Design review of a helical minibinder against an Endozoicomonas cupin domain-containing protein

The starting design was an 81-residue minibinder with two helices joined by an aspartate-rich stretch. It had no reliable placement on its target, a cupin domain-containing protein from Endozoicomonas, of which the sequence here may be a single domain. All structures and changes in binding described below were predicted by computation, and none was measured.

Target sequence: MSESTQSRVFSAGEAIAFWQPEPANGYVELRVSEHSAVASSRFETGIQVVAPGGFVREHQHNDQEELILVFEGEGVALLEGKEYPMCNGTTVYLVPHSRHKFTNTGEGPLKFFWVFMPKGLAEFFARIGRSKQPGDSAPDHFPRPASVKAVERETVFGD

Starting binder sequence: NSERSDALRALIAALEQQMAPLRVIARIVAEELDAADDDDDDDDDSRKRNKRLEALALILDEQMRTLDNIQAILKRQLRAQ

Backbone model:
Amino acid sequence: MSESTQSRVFSAGEAIAFWQPEPANGYVELRVSEHSAVASSRFETGIQVVAPGGFVREHQHNDQEELILVFEGEGVALLEGKEYPMCNGTTVYLVPHSRHKFTNTGEGPLKFFWVFMPKGLAEFFARIGRSKQPGDSAPDHFPRPASVKAVERETVFGD
Amino acid sequence: NSERSDALRALIAALEQQMAPLRVIARIVAEELDAADDDDDDDDDSRKRNKRLEALALILDEQMRTLDNIQAILKRQLRAQ
Repeated sequence: MSESTQSRVFSAGEAIAFWQPEPANGYVELRVSEHSAVASSRFETGIQVVAPGGFVREHQHNDQEELILVFEGEGVALLEGKEYPMCNGTTVYLVPHSRHKFTNTGEGPLKFFWVFMPKGLAEFFARIGRSKQPGDSAPDHFPRPASVKAVERETVFGD
Repeated sequence: NSERSDALRALIAALEQQMAPLRVIARIVAEELDAADDDDDDDDDSRKRNKRLEALALILDEQMRTLDNIQAILKRQLRAQ
């Protein structure tokens, strides 16, 4: 339909969002995705905010490339066993099968924009997270759902 | 309106009351799935049980997501009061 192919600007907090479970905590926004008013057949985009003390578990994607631009906070990217600082302006490019982990090492949130090609990451975040509305207080940290391994296999995660 | 706001708060609380026991059940299923991953017994009965546990986990988590989404809608309506 015509809405899914139109150009769009997203302001902070405008997109559909989901609180994330341990260990990343924090939340994601799903911007260009089938969960929002604007979708692409080629890629998805969004924001991830990793809470202080949190991390994105080490993982890899069998079929996808990913671009990440850090725009706030301090962290460390572990890529194929090597550590790289994450700070404002850091860009991470990931090819399929590249194992990676992102750790928030700062006192505030670690925030990055992500592009995922081909799509499937937004579905994962929505299925493991809890709906977040503007103005909501952060929930207590919660565990990953019992179905997480099945969800990973059904979406975009490799071993 | 105080009456509408009180009704929305009651519905939100009722949804949380329903979700809480589902989370407990989901944790138990997760623990059973973790135990199965550590078990070296790989016969047909174990594989069938693990598939059933995963199916249960998927169904349970989908129901909790549905309730969470409804609660989110009600919270949005409450803020609009």

Mutant 1 combined p.Ser5Ala and p.Glu31Gln in the binder's first helix with p.Leu67Val and p.Ile73Ala in its second, and predicted binding was essentially unchanged. The edits removed a hydroxyl and a negative charge and shortened two hydrophobic side chains. The binder's position remained uncertain, and the starting design stayed the running best.

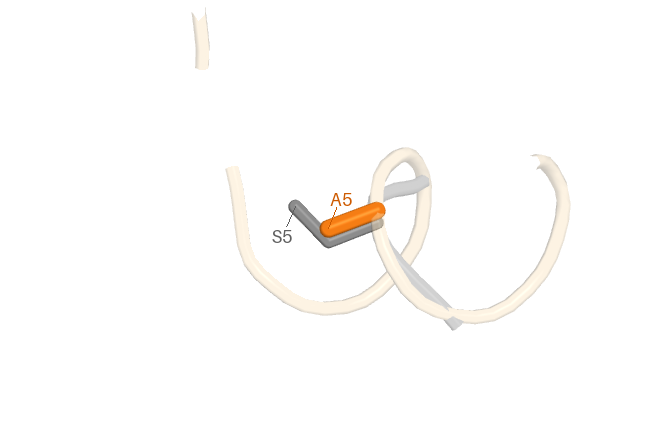
The p.Ser5Ala edit, with the old binder laid onto the new pose, the old side chain gray and the new one orange; target residues, blue in close-ups, are too distant to be drawn. Throughout, dashed lines are the polar contacts of just the one model drawn; the description keeps to bonds found in a majority of the models.

Mutant 2, with p.Ala30Leu and p.Ala57Ser, was predicted to weaken binding. It added hydrophobic bulk to the first helix and a hydroxyl to the second, but neither it nor the running best docked convincingly enough for contacts to explain the loss.

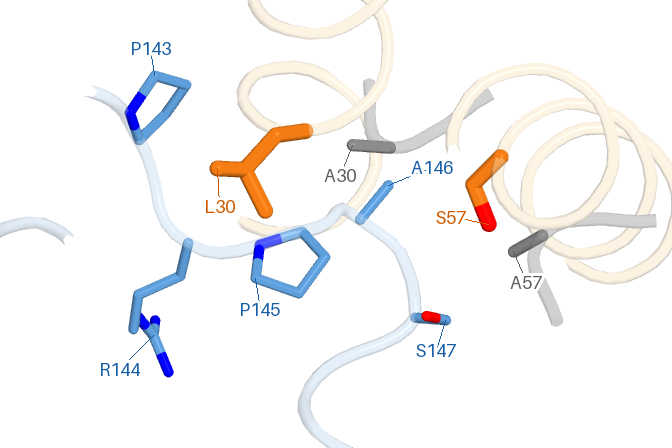
The p.Ala57Ser and p.Ala30Leu edits, with target residues Pro143 to Ser147.

In mutant 3, p.Ala30Tyr, p.Asp37Gln, p.Glu54Asp and p.Asp68His were together computed to be unfavorable. An aromatic ring replaced an alanine, two acidic groups disappeared and another was drawn closer to the backbone. No dependable interface emerged.

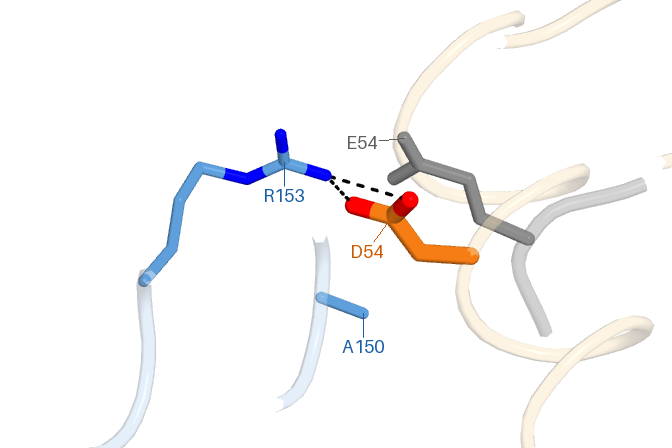
The p.Glu54Asp edit, with target Ala150 and Arg153.

Mutant 4 carried p.Arg23Ala, p.Arg27Gln, p.Asp34Trp and p.Asp61Glu, and was expected to reduce affinity. The first helix lost three charged side chains and gained a large indole, while the acid in the second helix grew longer. With the pose still unresolved, the cost could not be traced to any one edit.

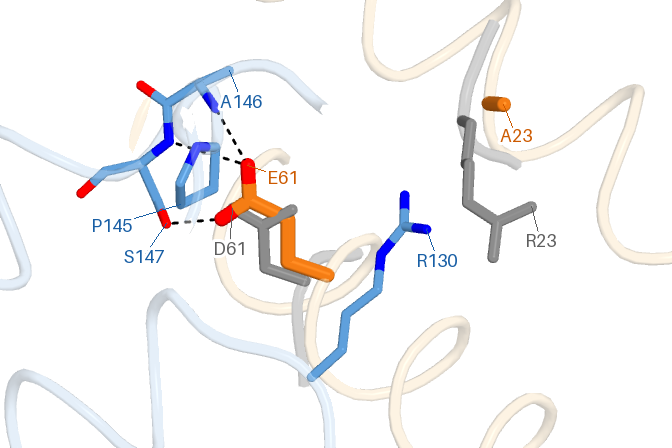
The p.Asp61Glu and p.Arg23Ala edits, with target Arg130, Pro145, Ala146 and Ser147.

For mutant 5, bearing p.Arg23Met and p.Val29Met, predicted binding was reduced. Both first-helix positions received a flexible, nonpolar side chain. As in mutant 4, taking the positive charge off binder position 23 was not accompanied by a settled pose.

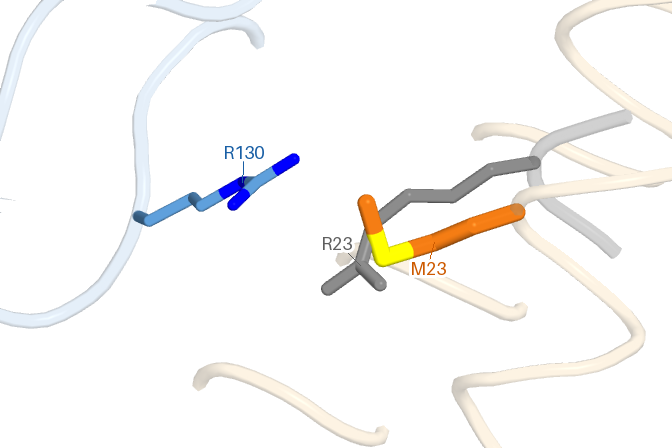
The p.Arg23Met edit, with target Arg130.

Mutant 6 brought together p.Ala26Tyr, p.Glu54Arg, p.Ala57Phe and p.Leu58Tyr, which were predicted to weaken binding. Aromatic rings can bury considerable surface when they find a matching hollow, but these three, alongside a charge reversal, yielded no trustworthy contacts.

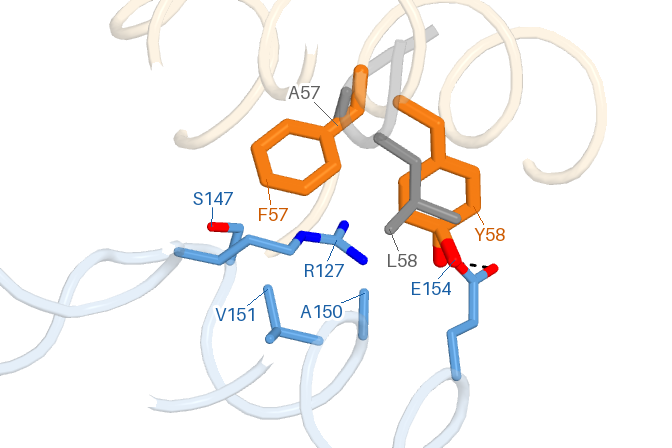
The p.Leu58Tyr and p.Ala57Phe edits, with the old binder laid onto the new pose and target Arg127, Ser147, Ala150, Val151 and Glu154.

The pair in mutant 7, p.Asp61Phe and p.Arg79Asn, was computed to be unfavorable. The second helix exchanged an acid for a hydrophobic ring and a long basic side chain for a short amide. The placement was again too doubtful to show why this hurt.

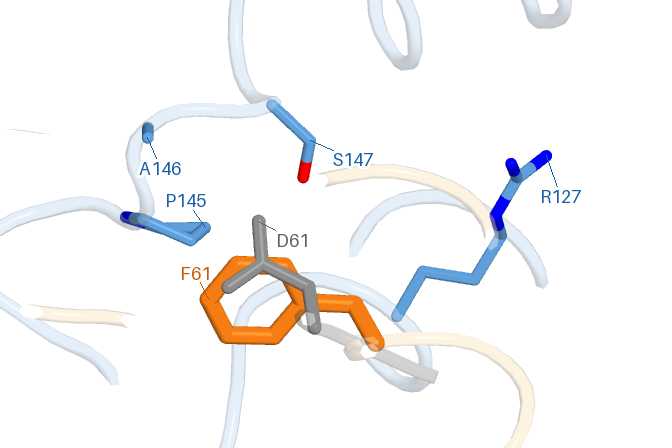
The p.Asp61Phe edit, with target Arg127, Pro145, Ala146 and Ser147.

Mutant 8 introduced p.Asp61Trp and p.Asp68Tyr, with an expected reduction in affinity. These acids lay about two turns apart on one face of the second helix, so the edits made that face bulkier and less negative. The binder still lacked a well-defined site.

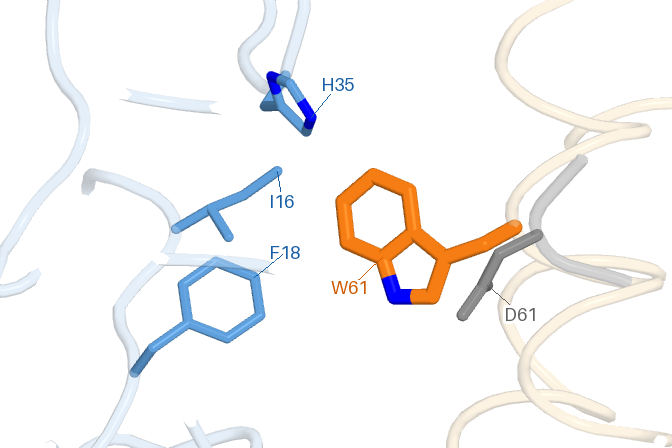
The p.Asp61Trp edit, with the old binder laid onto the new pose and target Ile16, Phe18 and His35.

With p.Glu54Arg and p.Arg65Ile, mutant 9 showed reduced predicted binding. The second helix gained a positive charge in one place and traded one for a branched hydrocarbon in another. There were no reliable contacts to account for the result.

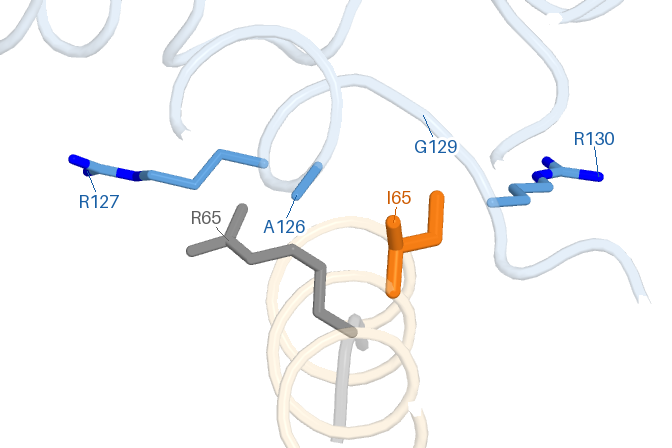
The p.Arg65Ile edit, with target Ala126, Arg127, Gly129 and Arg130.

Mutant 10, made of p.Glu54Asp, p.Leu58Ile, p.Asp68Gly and p.Arg79Leu, was predicted to weaken binding. Aspartate, isoleucine and glycine generally suit helices less well than the residues they replaced here, so the second helix may have suffered. The uncertain docking offered no way to check that inference.

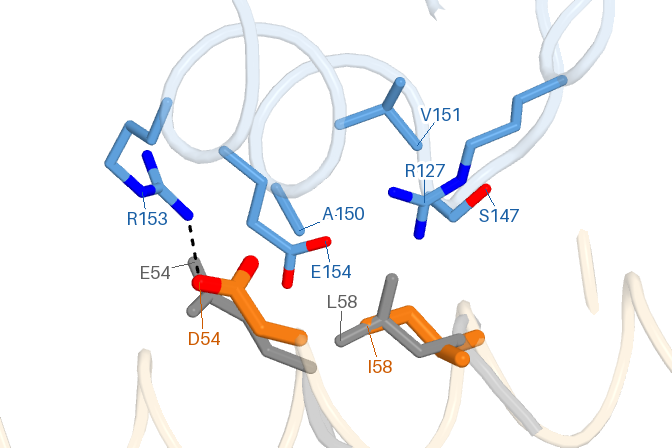
The p.Leu58Ile and p.Glu54Asp edits, with target Arg127, Ser147, Ala150, Val151, Arg153 and Glu154.

In mutant 11, the set of p.Ala26Thr, p.Leu33Gln, p.Asp61Glu and p.Arg76Lys was computed to be unfavorable. The first helix became more polar, and the second kept its charges on different side chains. No credible binding mode appeared.

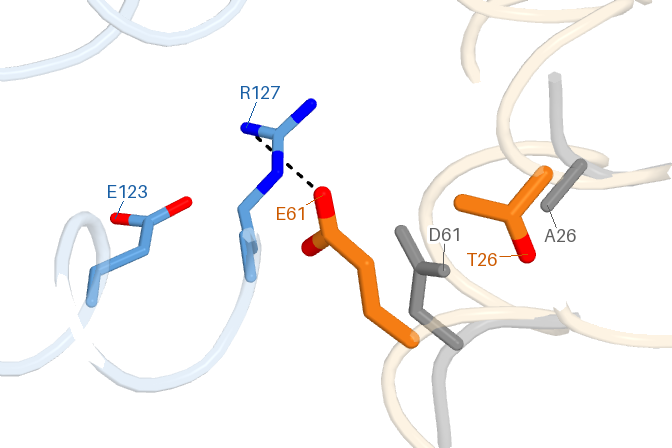
The p.Asp61Glu and p.Ala26Thr edits, with the old binder laid onto the new pose and target Glu123 and Arg127.

Mutant 12 contained p.Arg23Ala, p.Leu33Phe, p.Asp37Met and p.Arg79His, and was expected to reduce affinity. It made the first helix more hydrophobic and removed an arginine from each helix, without settling the binder on the target.

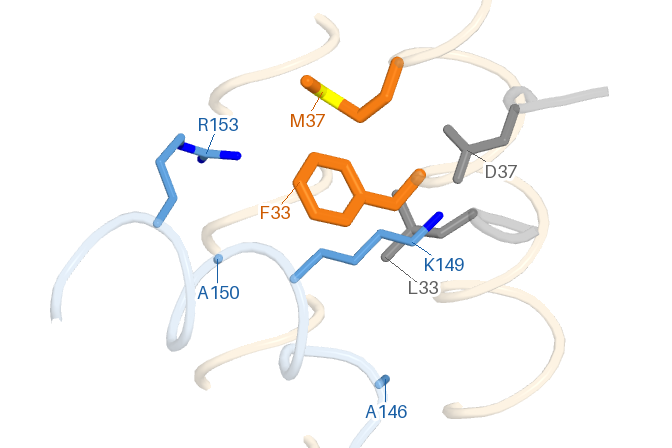
The p.Leu33Phe and p.Asp37Met edits, with target Ala146, Lys149, Ala150 and Arg153.

When mutant 13 applied p.Arg27Met, p.Asp34Glu, p.Ala57Thr and p.Arg79Lys, predicted binding was reduced. Two edits preserved charge, one removed it and one added a branched, polar side chain. Contacts again gave no explanation, and the starting design remained the running best.

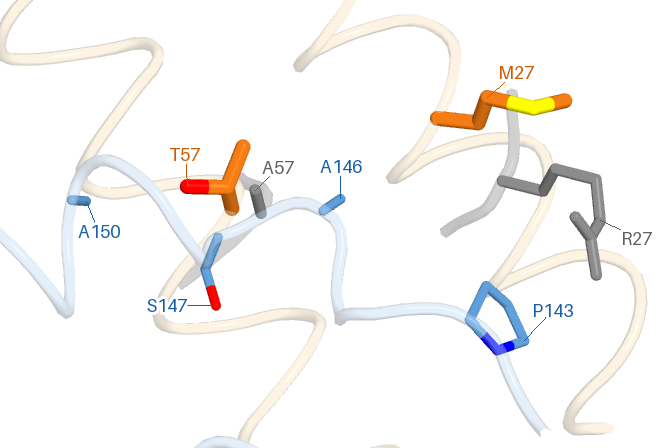
The p.Ala57Thr and p.Arg27Met edits, with target Pro143, Ala146, Ser147 and Ala150.

Mutant 14 paired p.Arg23Asp with p.Ala26Ile and was predicted to strengthen binding greatly. Where the original residues had no assignable partners, binder Asp23 now formed a salt bridge with target Arg130 and rested against target Pro143. Binder Ile26, about a turn along the first helix, lay against target Pro143 and Ala146. Both edits thus met a proline-rich target loop, and both were carried forward in the new running best.

A plausible reading was that an acid complemented target Arg130, which the original arginine would have repelled and the earlier alanine and methionine could not pair with. Isoleucine probably suited the nonpolar proline and alanine surface by reaching further than alanine, without the polarity of threonine or the bulk of tyrosine. However, those earlier variants all came with other edits, and neither new edit was tested alone, so the gain belonged to the pair.

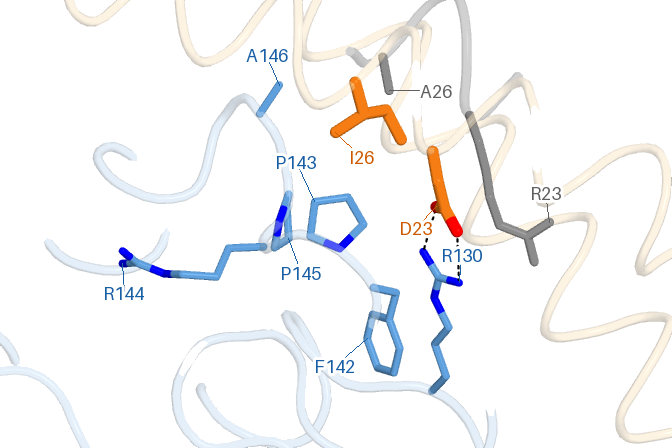
The p.Ala26Ile and p.Arg23Asp edits, with target Arg130 and Phe142 to Ala146.

Mutant 15 added p.Arg4Glu, p.Asp6Arg, p.Asp38Glu and p.Ala57Gly to that design, and was expected to enhance affinity. Binder positions 4, 6 and 38 had no persistent contact with the target before or after. In the second helix, binder Ala57 had sat against target Ala146 and Ser147, whereas Gly57 only grazed Ala146.

Losing contact did not readily explain a gain. Removing the methyl group may have given the target loop more room, which would fit the poorer results with serine, threonine and phenylalanine here, although those came in combinations on the unsettled starting design. The three other edits could also have acted through the binder's own helices. All four were carried forward as the running best.

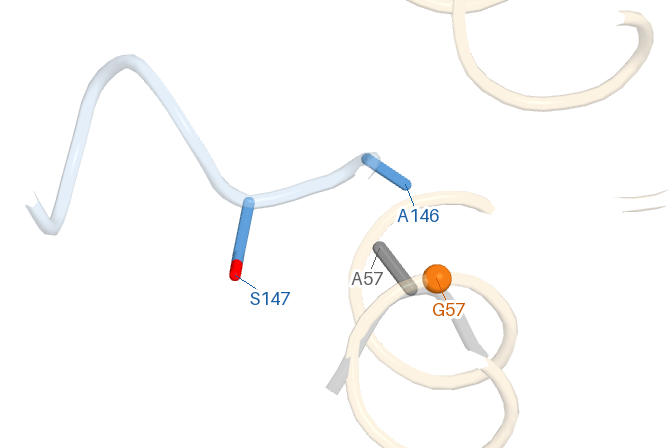
The p.Ala57Gly edit, with target Ala146 and Ser147.

Mutant 16 made p.Ala30Ser and p.Ile70Leu, leaving predicted binding about the same. Binder Ala30 had only brushed target Ala146, and Ser30 came lightly against Arg144, Pro145 and Ala146. Binder position 70 made no lasting target contact as either isoleucine or leucine. Such marginal contacts were apparently worth little, and neither edit was kept.

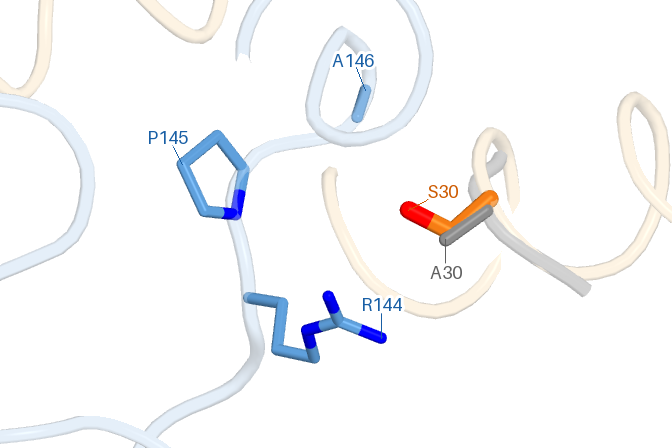
The p.Ala30Ser edit, with target Arg144, Pro145 and Ala146.

The best design overall was mutant 15, carrying p.Arg4Glu, p.Asp6Arg, p.Arg23Asp, p.Ala26Ile, p.Asp38Glu and p.Ala57Gly. Its predicted binding was far better than that of the starting design, and its interface was modelled with confidence.

Final binder sequence: NSEESRALRALIAALEQQMAPLDVIIRIVAEELDAADEDDDDDDDSRKRNKRLEALGLILDEQMRTLDNIQAILKRQLRAQ

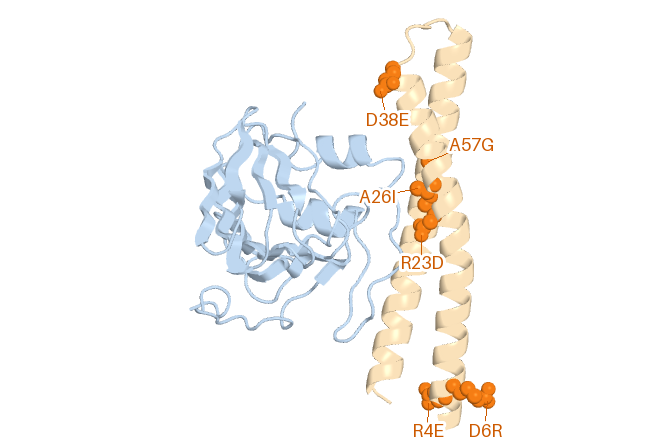
The whole final complex, with the target pale blue, the binder pale orange and side chains that differ from the start shown as orange spheres.

The predictions favored a binder that met the target's loop region from Arg130 to Ser147 with both helices, using matched charges around a modest nonpolar patch. On the first helix, this meant an acid at binder position 23 for target Arg130, a medium hydrophobic residue such as Ile26 against target Pro143, and Leu33 against target Ala146. Binder Arg27 also lay on Pro143 and formed a salt bridge with target Glu22, while binder Asp34 and Asp37 both paired with Lys149 in a target helix.

On the second helix, the favored design had a small residue at position 57 and a short polar one at 61, where binder Asp61 lay against target Pro145 and Ala146 and hydrogen-bonded to Ser147 and the backbone of Ala146 and Ser147. Binder Met64 and Asp68 rested on target Arg130, and Asp68 also hydrogen-bonded to the backbone of target Ser131. Long basic side chains served the far end: binder Lys75 lay along target Gln133 and formed a salt bridge with Asp136, and binder Arg79 hydrogen-bonded to Gln133 and leaned on it and Pro134.

The predictions argued against a positive or neutral residue at binder position 23, aromatic bulk at 26, 57 or 61, and disturbing the charged residues at 27, 34, 37, 61, 68 and 79. Those cautions were tentative, since they rested on the final contacts and on combined edits whose poses were uncertain. The strongest predicted gain came from supplying an acid for target Arg130 together with a hydrophobic partner for target Pro143.